# Mutating a minibinder against a tail tube protein

The target is a tail tube protein, or one domain of it: MANKVKFGLKNVHVFPIKEDKEEGVVFDEVIKVPGAVNLSLDAEGDSNEFYADDVIYWSEFSNNGYSGDLEIALIPEDFEVKVLGNMKDKNGAIVEKSDAKAVPYALAFEFDGDKNKTRHIFYHVTSSRPSVEGQTKEDKTDPTTDKISLKAIPATDTKIVKAKLSEGSTGYDDFFKKPYVVVPNAEA

The starting design is a 67-residue minibinder: SYEIEYLRREIEIQPRALVPQRRRIIAAGLNKSVNQAEFNRLPEIYWDINDRLVELFDQLKEAEANQ

The predicted pose of the binder on its target:
């Protein structure tokens, strides 16, 4: 099967979703994820086919979002607690309870080596727990990284999947402070 | 308690305040007469509402932990 292309990352930031309502999504305080090093994503779409007797059918595609993997060398404690749903006890131990639930988040970043310094955001990302595969094999070039499966879908309030913003645009300098608010064009 | 019920009610309805502020940002972005400084302040209001909601969620969690 076709393999996903990995992209190097920098300036990776996560905004956990605090409340996920169609009226408005509330984002928690930003978490820096400097240990996030690679991202691979594939677009997902559905095909709809329509038949009418013996006549030609139509095919319709829709954007259901993206799926892929995020590679993390060091998972921040804030990510463990606020995104993965783990507990920090009074002594500072990070505890994974059987009822821990991952929280969706917005993911903002730059691609490593991008001369244009374009900033990207996905507004609603869900993720799996990190795998522990690096403990069991010696065939990897970097056994200290963990993989997290991702699914990026449309935001609950705006229906926007992703945005990107060029250096010099309004909102670029604050891109990693708060999730970028999209401004539609005037054309109806 | 009464405080907890109040906080739960506020958290249920307050995200709706984000809708009119998003509409204001859109309207200002489409209006050539709004200067850049005025336009840049509108996202601050939006995120102030967001951050107040986060504070309400944290207050509720604290209140529940103390019961």
């Amino acid at each position: 099967m076709a393999n996903k292309v990995k992209f190097g990352l920098k300036n990776v930031h996560v905004f956990p979703i605090k409340e996920d309502k169609e009226e408005g999504v509330v984002f928690d305080e930003v978490i820096k994820v400097p240990g996030a090093v690679n991202l691979s994503l594939d677009a997902e779409g559905d095909s709809n086919e329509f038949y009418a007797d013996d006549v030609i059918y139509w095919s319709e595609f829709s954007n259901n979002g993206y799926s892929g993997d995020l590679e993390i060398a060091l998972i921040p404690e804030d990510f463990e607690v606020k995104v993965l749903g783990n507990m920090k006890d009074k002594n500072g131990a990070i505890v994974e309870k059987s009822d821990a639930k991952a929280v969706p988040y917005a993911l903002a970043f730059e691609f490593d080596g991008d001369k244009n310094k374009t900033r990207h955001i996905f507004y609603h990302v869900t993720s799996s727990r990190p795998s522990v595969e690096g403990q069991t094999k010696e065939d990897k070039t970097d056994p200290t990284t963990d993989k997290i499966s991702l699914k990026a879908i449309p935001a609950t309030d705006t229906k926007i999947v992703k945005a990107k913003l060029s250096e010099g645009s309004t909102g670029y300098d604050d891109f990693f402070k708060k999730p970028y608010v999209v401004v539609p064009n005037a054309e109806a | 308690s009464y405080e907890i019920e109040y906080l739960r009610r506020e958290i249920e309805i307050q995200p709706r305040a984000l809708v009119p502020q998003r509409r204001r940002i859109i309207a200002a972005g489409l209006n050539k007469s709004v200067n850049q400084a005025e336009f840049n302040r509108l996202p601050e209001i939006y995120w102030d509402i967001n951050d107040r909601l986060v504070e309400l969620f944290d207050q509720l969690k604290e209140a529940e932990a103390n019961q």

The binder sets two helices against a site made of strands and loops. The target's strands offer charged residues such as K18 and K21 alongside the hydrophobic V26 and F27. Its loops contribute E23, D157, T158, T170 and a largely nonpolar stretch between K178 and A186.

Nothing here is measured in an assay, and all structures and effects on binding are a model's predictions. Each variant is made from, and compared with, the current lead, meaning the best design up to that point.

## F39T

What happens when a phenylalanine in helix 2 shrinks to threonine? F39T is predicted to improve binding, and this variant becomes the current lead. F39 rests against the target's T170, whereas T39 only grazes its V183. Meanwhile the binder's I25 and L30 gain contacts with target V183 and P184, and its R22 hydrogen-bonds to the backbone of target E23. Removing the ring may let helix 1 settle closer.

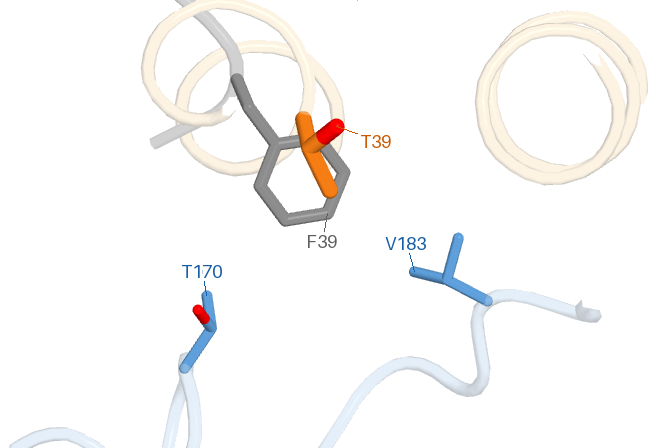
F39T near target T170 and V183, with the old side chain gray, the new one orange and target residues blue. Only one of the repeated predictions is pictured each time, with dashes for its possible hydrogen bonds; the text counts only contacts that most of the models share.

## L53P

How does proline fare in place of a leucine in helix 2? L53P is strongly disfavored by the calculation, so leucine stays. L53 lies against the target's V26, and with proline the binder cannot be placed reliably. Proline lacks the amide hydrogen that a helix uses for backbone hydrogen bonding, so it probably distorts helix 2 as well as removing a hydrophobic contact.

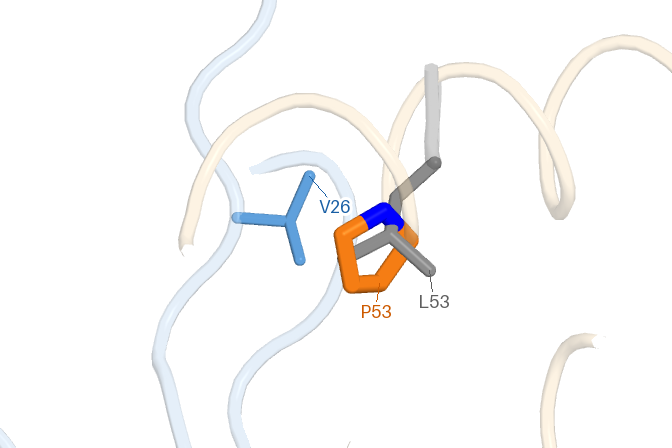
L53P laid onto the earlier design's pose, beside target V26.

## P15F

What if a proline in helix 1 becomes phenylalanine? The calculation favors P15F, which joins F39T in the current lead. Before the mutation, P15 merely brushes the target's E23. F15 spreads across target K21, E23, G24 and V26, although the binder's L18 loses touch with G24. A broad ring plausibly suits this patch because it can cover both valine and the carbon portions of charged side chains.

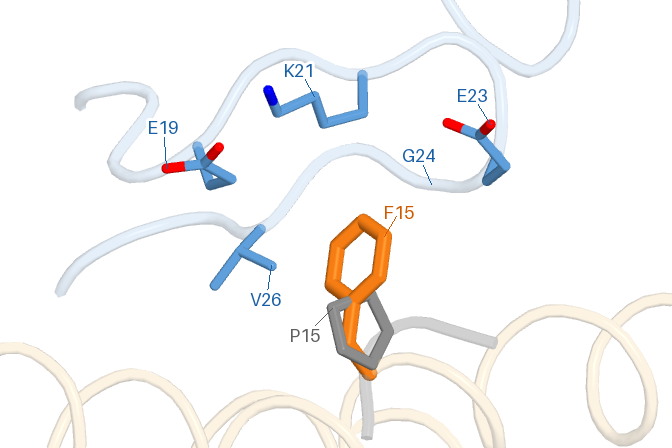
P15F with target E19, K21, E23, G24 and V26.

## N50F

What does phenylalanine do in place of an asparagine in helix 2? N50F is predicted to impair binding severely and is dropped. N50 touches the target's V26 and hydrogen-bonds to the backbone of its F27. F50 finds no lasting contact, and the binder adopts a different pose. The ring cannot supply that hydrogen bond, which likely helps align the helix with the strand.

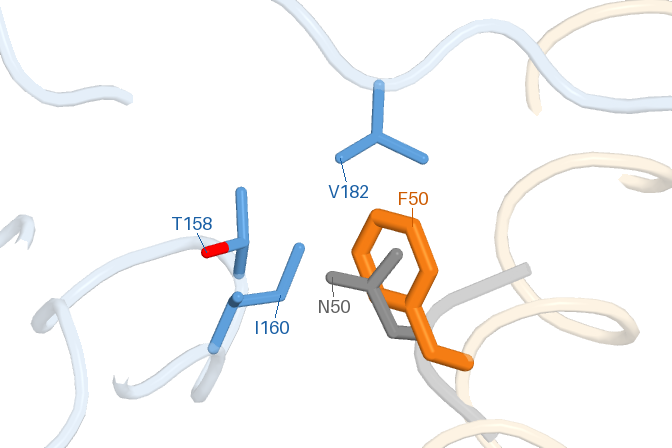
N50F with the old binder laid onto the new pose, showing target T158, I160 and V182.

## R22P

How does the design respond to proline replacing an arginine in helix 1? R22P is heavily disfavored, and arginine is retained. R22 forms a salt bridge with the target's D157 and a hydrogen bond to the backbone of its E23. P22 holds on to nothing, and a new contact between binder Y46 and target V181 does not compensate. Lost polar interactions and a strained helix may both contribute.

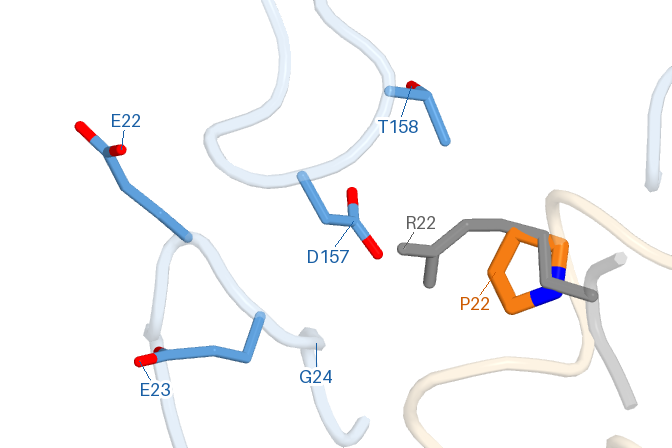
R22P with target E22, E23, G24, D157 and T158.

## E10Q

Does it matter if a glutamate in helix 1 becomes glutamine? E10Q leaves predicted binding essentially unchanged and is not carried forward. Neither side chain makes a persistent contact with the target, which presumably explains why removing the charge counts for little.

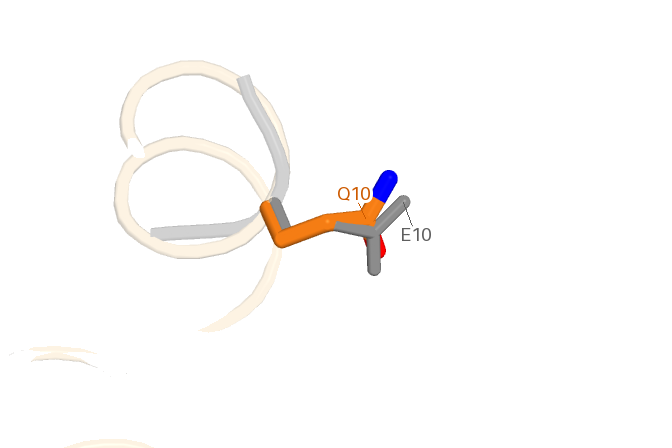
E10Q, with no target residue close enough to draw.

## K32Y

What follows from swapping a lysine in the binder's loop for tyrosine? K32Y is predicted to impair binding greatly, so the current lead stands. K32 lies against target A186, while Y32 meets target P184 in a shifted pose. The binder's I26 trades P184 for target T158, and its Y46 reaches target V181, but its F15 and R22 lose contacts with target E23. The ring may be drawing the binder out of position.

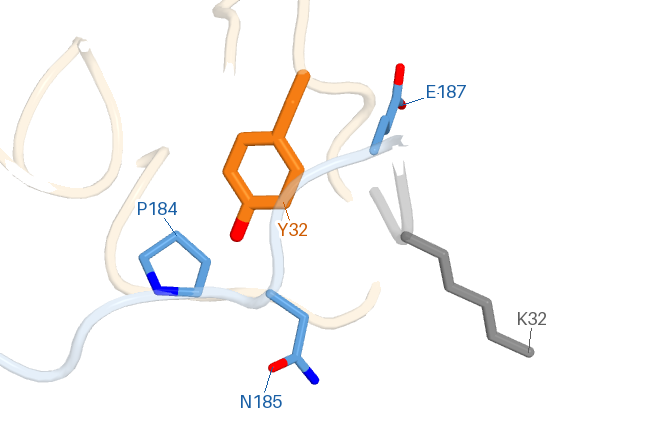
K32Y with the old binder laid onto the new pose, showing target P184, N185 and E187.

## W47Y

How does tyrosine compare with the tryptophan in helix 2? W47Y is disfavored by the calculation and is set aside. W47 nestles against the target's F27, K178, P179 and V181. Y47 keeps the contacts in that target loop and adds hydrogen bonds to the backbone of P179 and V181, but it misses F27. The new bonds apparently do not repay the loss of a larger ring spanning strand and loop.

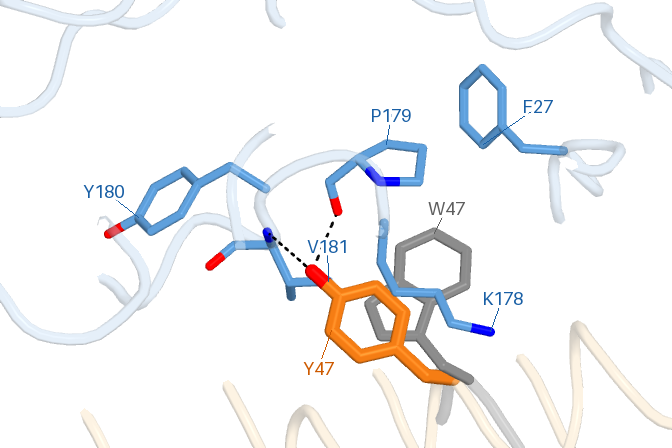
W47Y with target F27, K178, P179, Y180 and V181.

## W47F

What about phenylalanine at the same position? W47F is predicted to impair binding sharply, and tryptophan remains. Like tyrosine, F47 touches target K178, P179 and V181 without reaching F27, and here the pose shifts. Phenylalanine has no hydroxyl to offer the target backbone, which may be why its penalty is larger than tyrosine's.

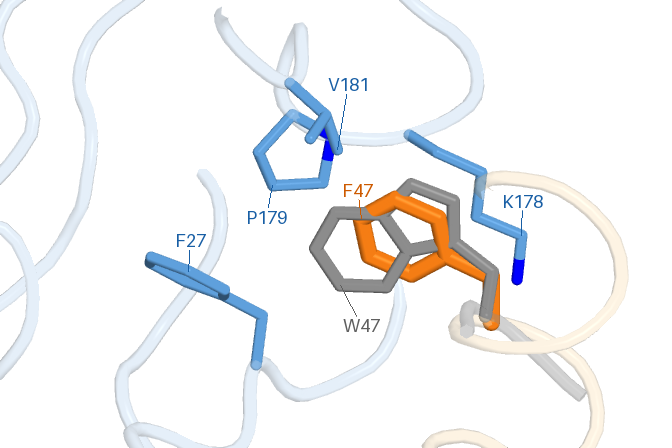
W47F with target F27, K178, P179 and V181.

## I26W

What is the effect of enlarging an isoleucine in helix 1 to tryptophan? I26W is about neutral in the calculation, so the current lead keeps isoleucine. Both side chains lean on the target's P184. The larger one finds no additional partner, suggesting that this position has room for bulk but little use for it.

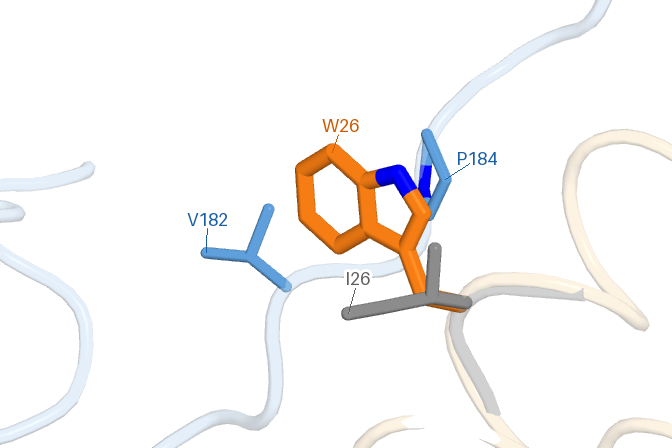
I26W beside target V182 and P184.

## W47Q

What if the tryptophan in helix 2 gives way to glutamine? The calculation strongly disfavors W47Q, and it is discarded. Whereas W47 sits against target F27, K178, P179 and V181, the glutamine variant has no dependable placement. Its contacts therefore cannot be read, but a flexible polar amide is probably a poor substitute for a wide hydrophobic ring.

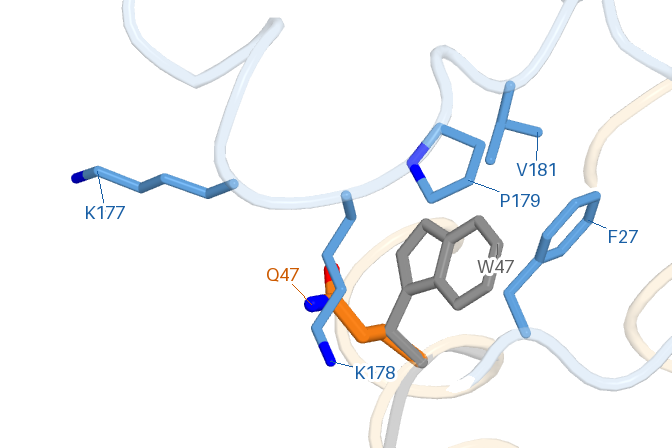
W47Q laid onto the earlier design's pose, with target F27, K177, K178, P179 and V181.

## K32R

How does arginine perform in place of the loop lysine? K32R makes no appreciable difference to predicted binding and is not adopted. R32 preserves the contact with target A186 and adds a hydrogen bond to the backbone of target E187, while binder R22 loses its bond to target E23. These changes may cancel. Unlike tyrosine, another flexible, positive side chain seems compatible with the existing pose.

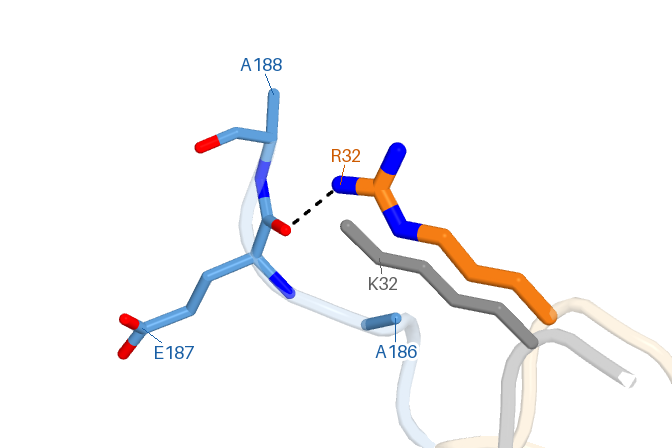
K32R beside target A186, E187 and A188.

## W47I

What happens with isoleucine in place of the helix 2 tryptophan? W47I is predicted to impair binding by a wide margin and goes no further. I47 still touches target K178 and V181 but loses F27 and P179. The pose shifts, binder R22 loses its salt bridge with target D157, and binder I26 and L30 leave target P184. Hydrophobicity alone appears insufficient without tryptophan's size and shape.

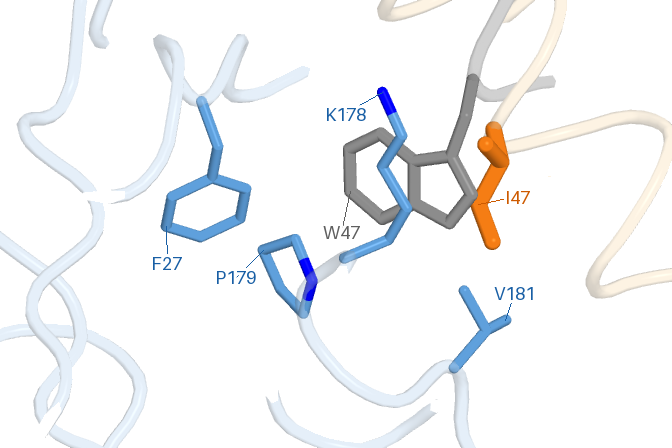
W47I with target F27, K178, P179 and V181.

## P20E

What comes of changing the remaining proline in helix 1 to glutamate? P20E is predicted to improve binding and enters the current lead alongside F39T and P15F. Neither P20 nor E20 touches the target consistently, so direct contacts do not explain the result. Nearby, binder R22 gains a hydrogen bond to the backbone of target D157 and a contact with target T158. Replacing proline may make the helix more regular and position that arginine better.

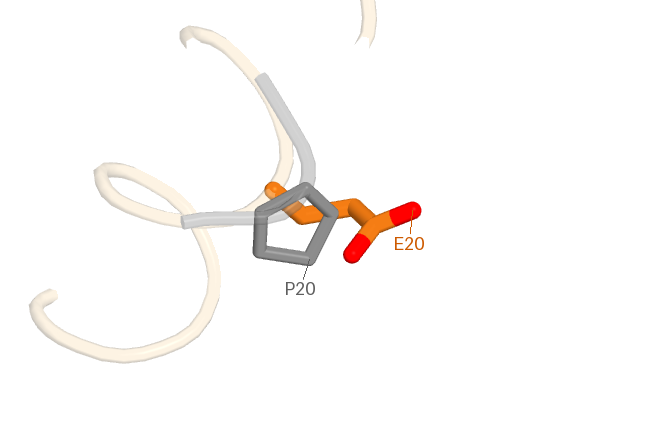
P20E, with no target residue near enough to be shown.

## R22I

How does isoleucine serve at position 22 of helix 1? R22I is strongly disfavored by the calculation, leaving the current lead intact. R22 now lies against target D157 and T158, holding D157 through both a salt bridge and a hydrogen bond to its backbone. With isoleucine, no trustworthy pose emerges. Together with R22P, this suggests that arginine's reach and polar tip matter beyond simply keeping the helix intact.

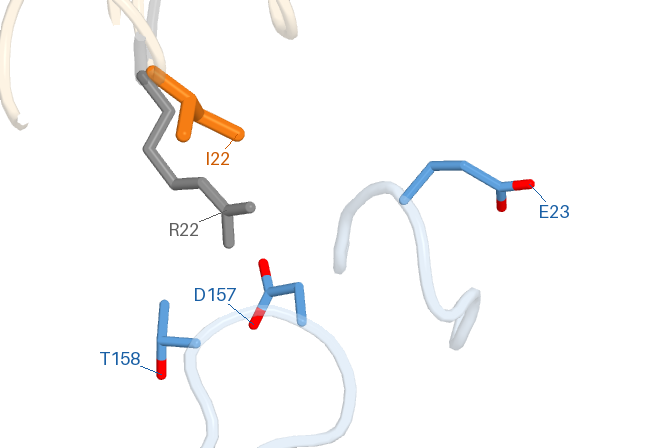
R22I laid onto the earlier design's pose, with target E23, D157 and T158.

## N50Q

What if the asparagine at position 50 of helix 2 grows by one carbon? N50Q is predicted to impair binding and is not kept. Q50 retains the hydrogen bond to the backbone of target F27, adds another to V25 and touches V26. Binder Y46 and W47 also gain interactions, with target V181 and P179 respectively, but binder R22 loses its salt bridge to target D157. The longer amide may buy local contacts at the expense of fit elsewhere.

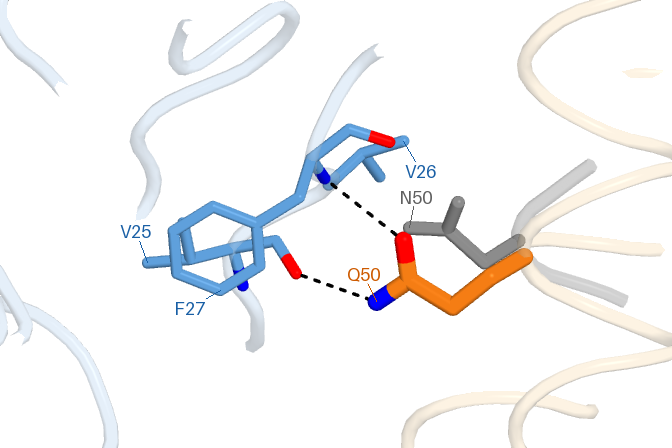
N50Q beside target V25, V26 and F27.

## G29L

What does leucine do in place of the glycine in helix 1? The calculation disfavors G29L, so glycine stays. G29 skims the target from V183 to A186, whereas L29 presses on V183. Binder I25 loses target V181, and binder R22 loses both target T158 and its hydrogen bond to the D157 backbone. The added side chain may prop helix 1 away from the surface.

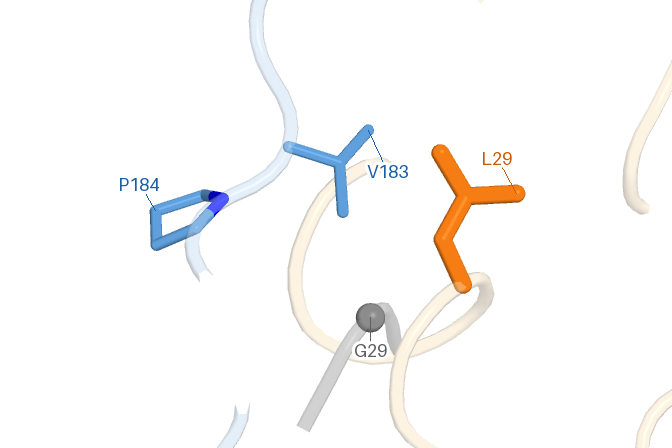
G29L beside target V183 and P184.

## G29I

Does isoleucine, which branches closer to the backbone, behave differently there? G29I is also predicted to impair binding and is left out. I29 replaces glycine's light touch with packing against target V183, and the binder's R22 and I25 lose the same contacts as with leucine. The shared pattern points to a shortage of space, regardless of branching.

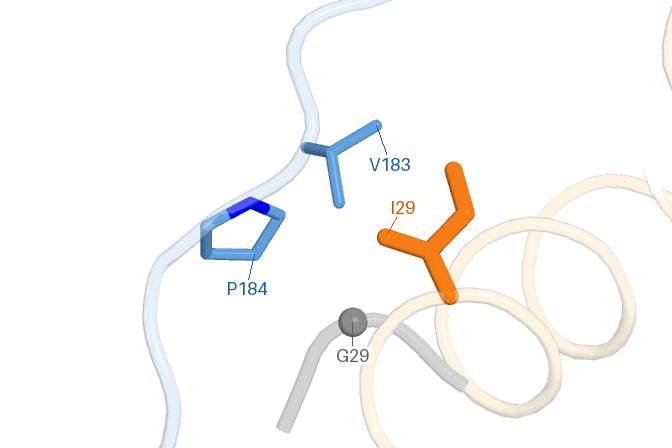
G29I beside target V183 and P184.

## F39T/P15F/P20E

The best design overall carries F39T/P15F/P20E. It is strongly favored over the starting design by the calculation, and its interface is predicted with confidence.

Its sequence is: SYEIEYLRREIEIQFRALVEQRRRIIAAGLNKSVNQAETNRLPEIYWDINDRLVELFDQLKEAEANQ

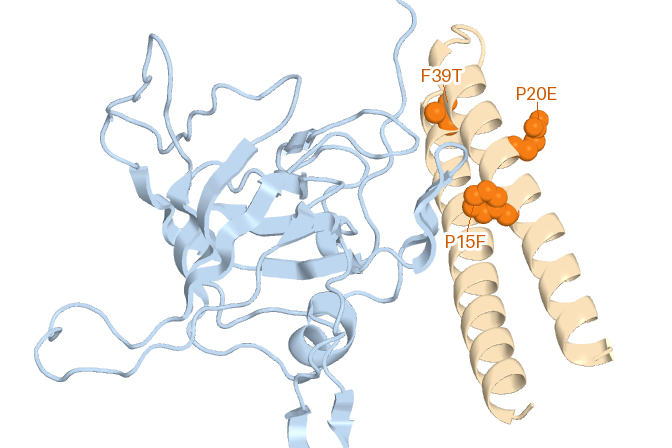
The whole final complex, with the target pale blue, the binder pale orange and side chains that differ from the start as orange spheres.

## What this target wants from a binder

On helix 2, the predictions favor tryptophan at 47, spanning target F27 and the loop residues K178, P179 and V181. They also favor a short amide, asparagine, at 50 to meet the backbone of target F27. Binder L53, V54 and F57 extend the packing, and binder D51 and D58 pair with target K178 and K18. Of these supporting positions only 53 is varied, and only to proline.

On helix 1, the predictions favor an aromatic ring at 15 over the target's K21 to V26 patch, and arginine at 22 facing target D157. Binder I25, I26 and L30 supply hydrophobic contacts along target V181 to P184, a fit apparently helped by glycine at 29 and, from helix 2, threonine at 39. Lysine and arginine serve about equally at loop position 32.

The predictions argue against smaller replacements for binder W47, bulk at 29, tyrosine at 32, and phenylalanine or glutamine at 50. Proline is the poorer option at each helical position where it is compared: 15, 20, 22 and 53. Extra local contacts are no guarantee of better predicted binding, so each mutation is best judged by what happens across the whole interface.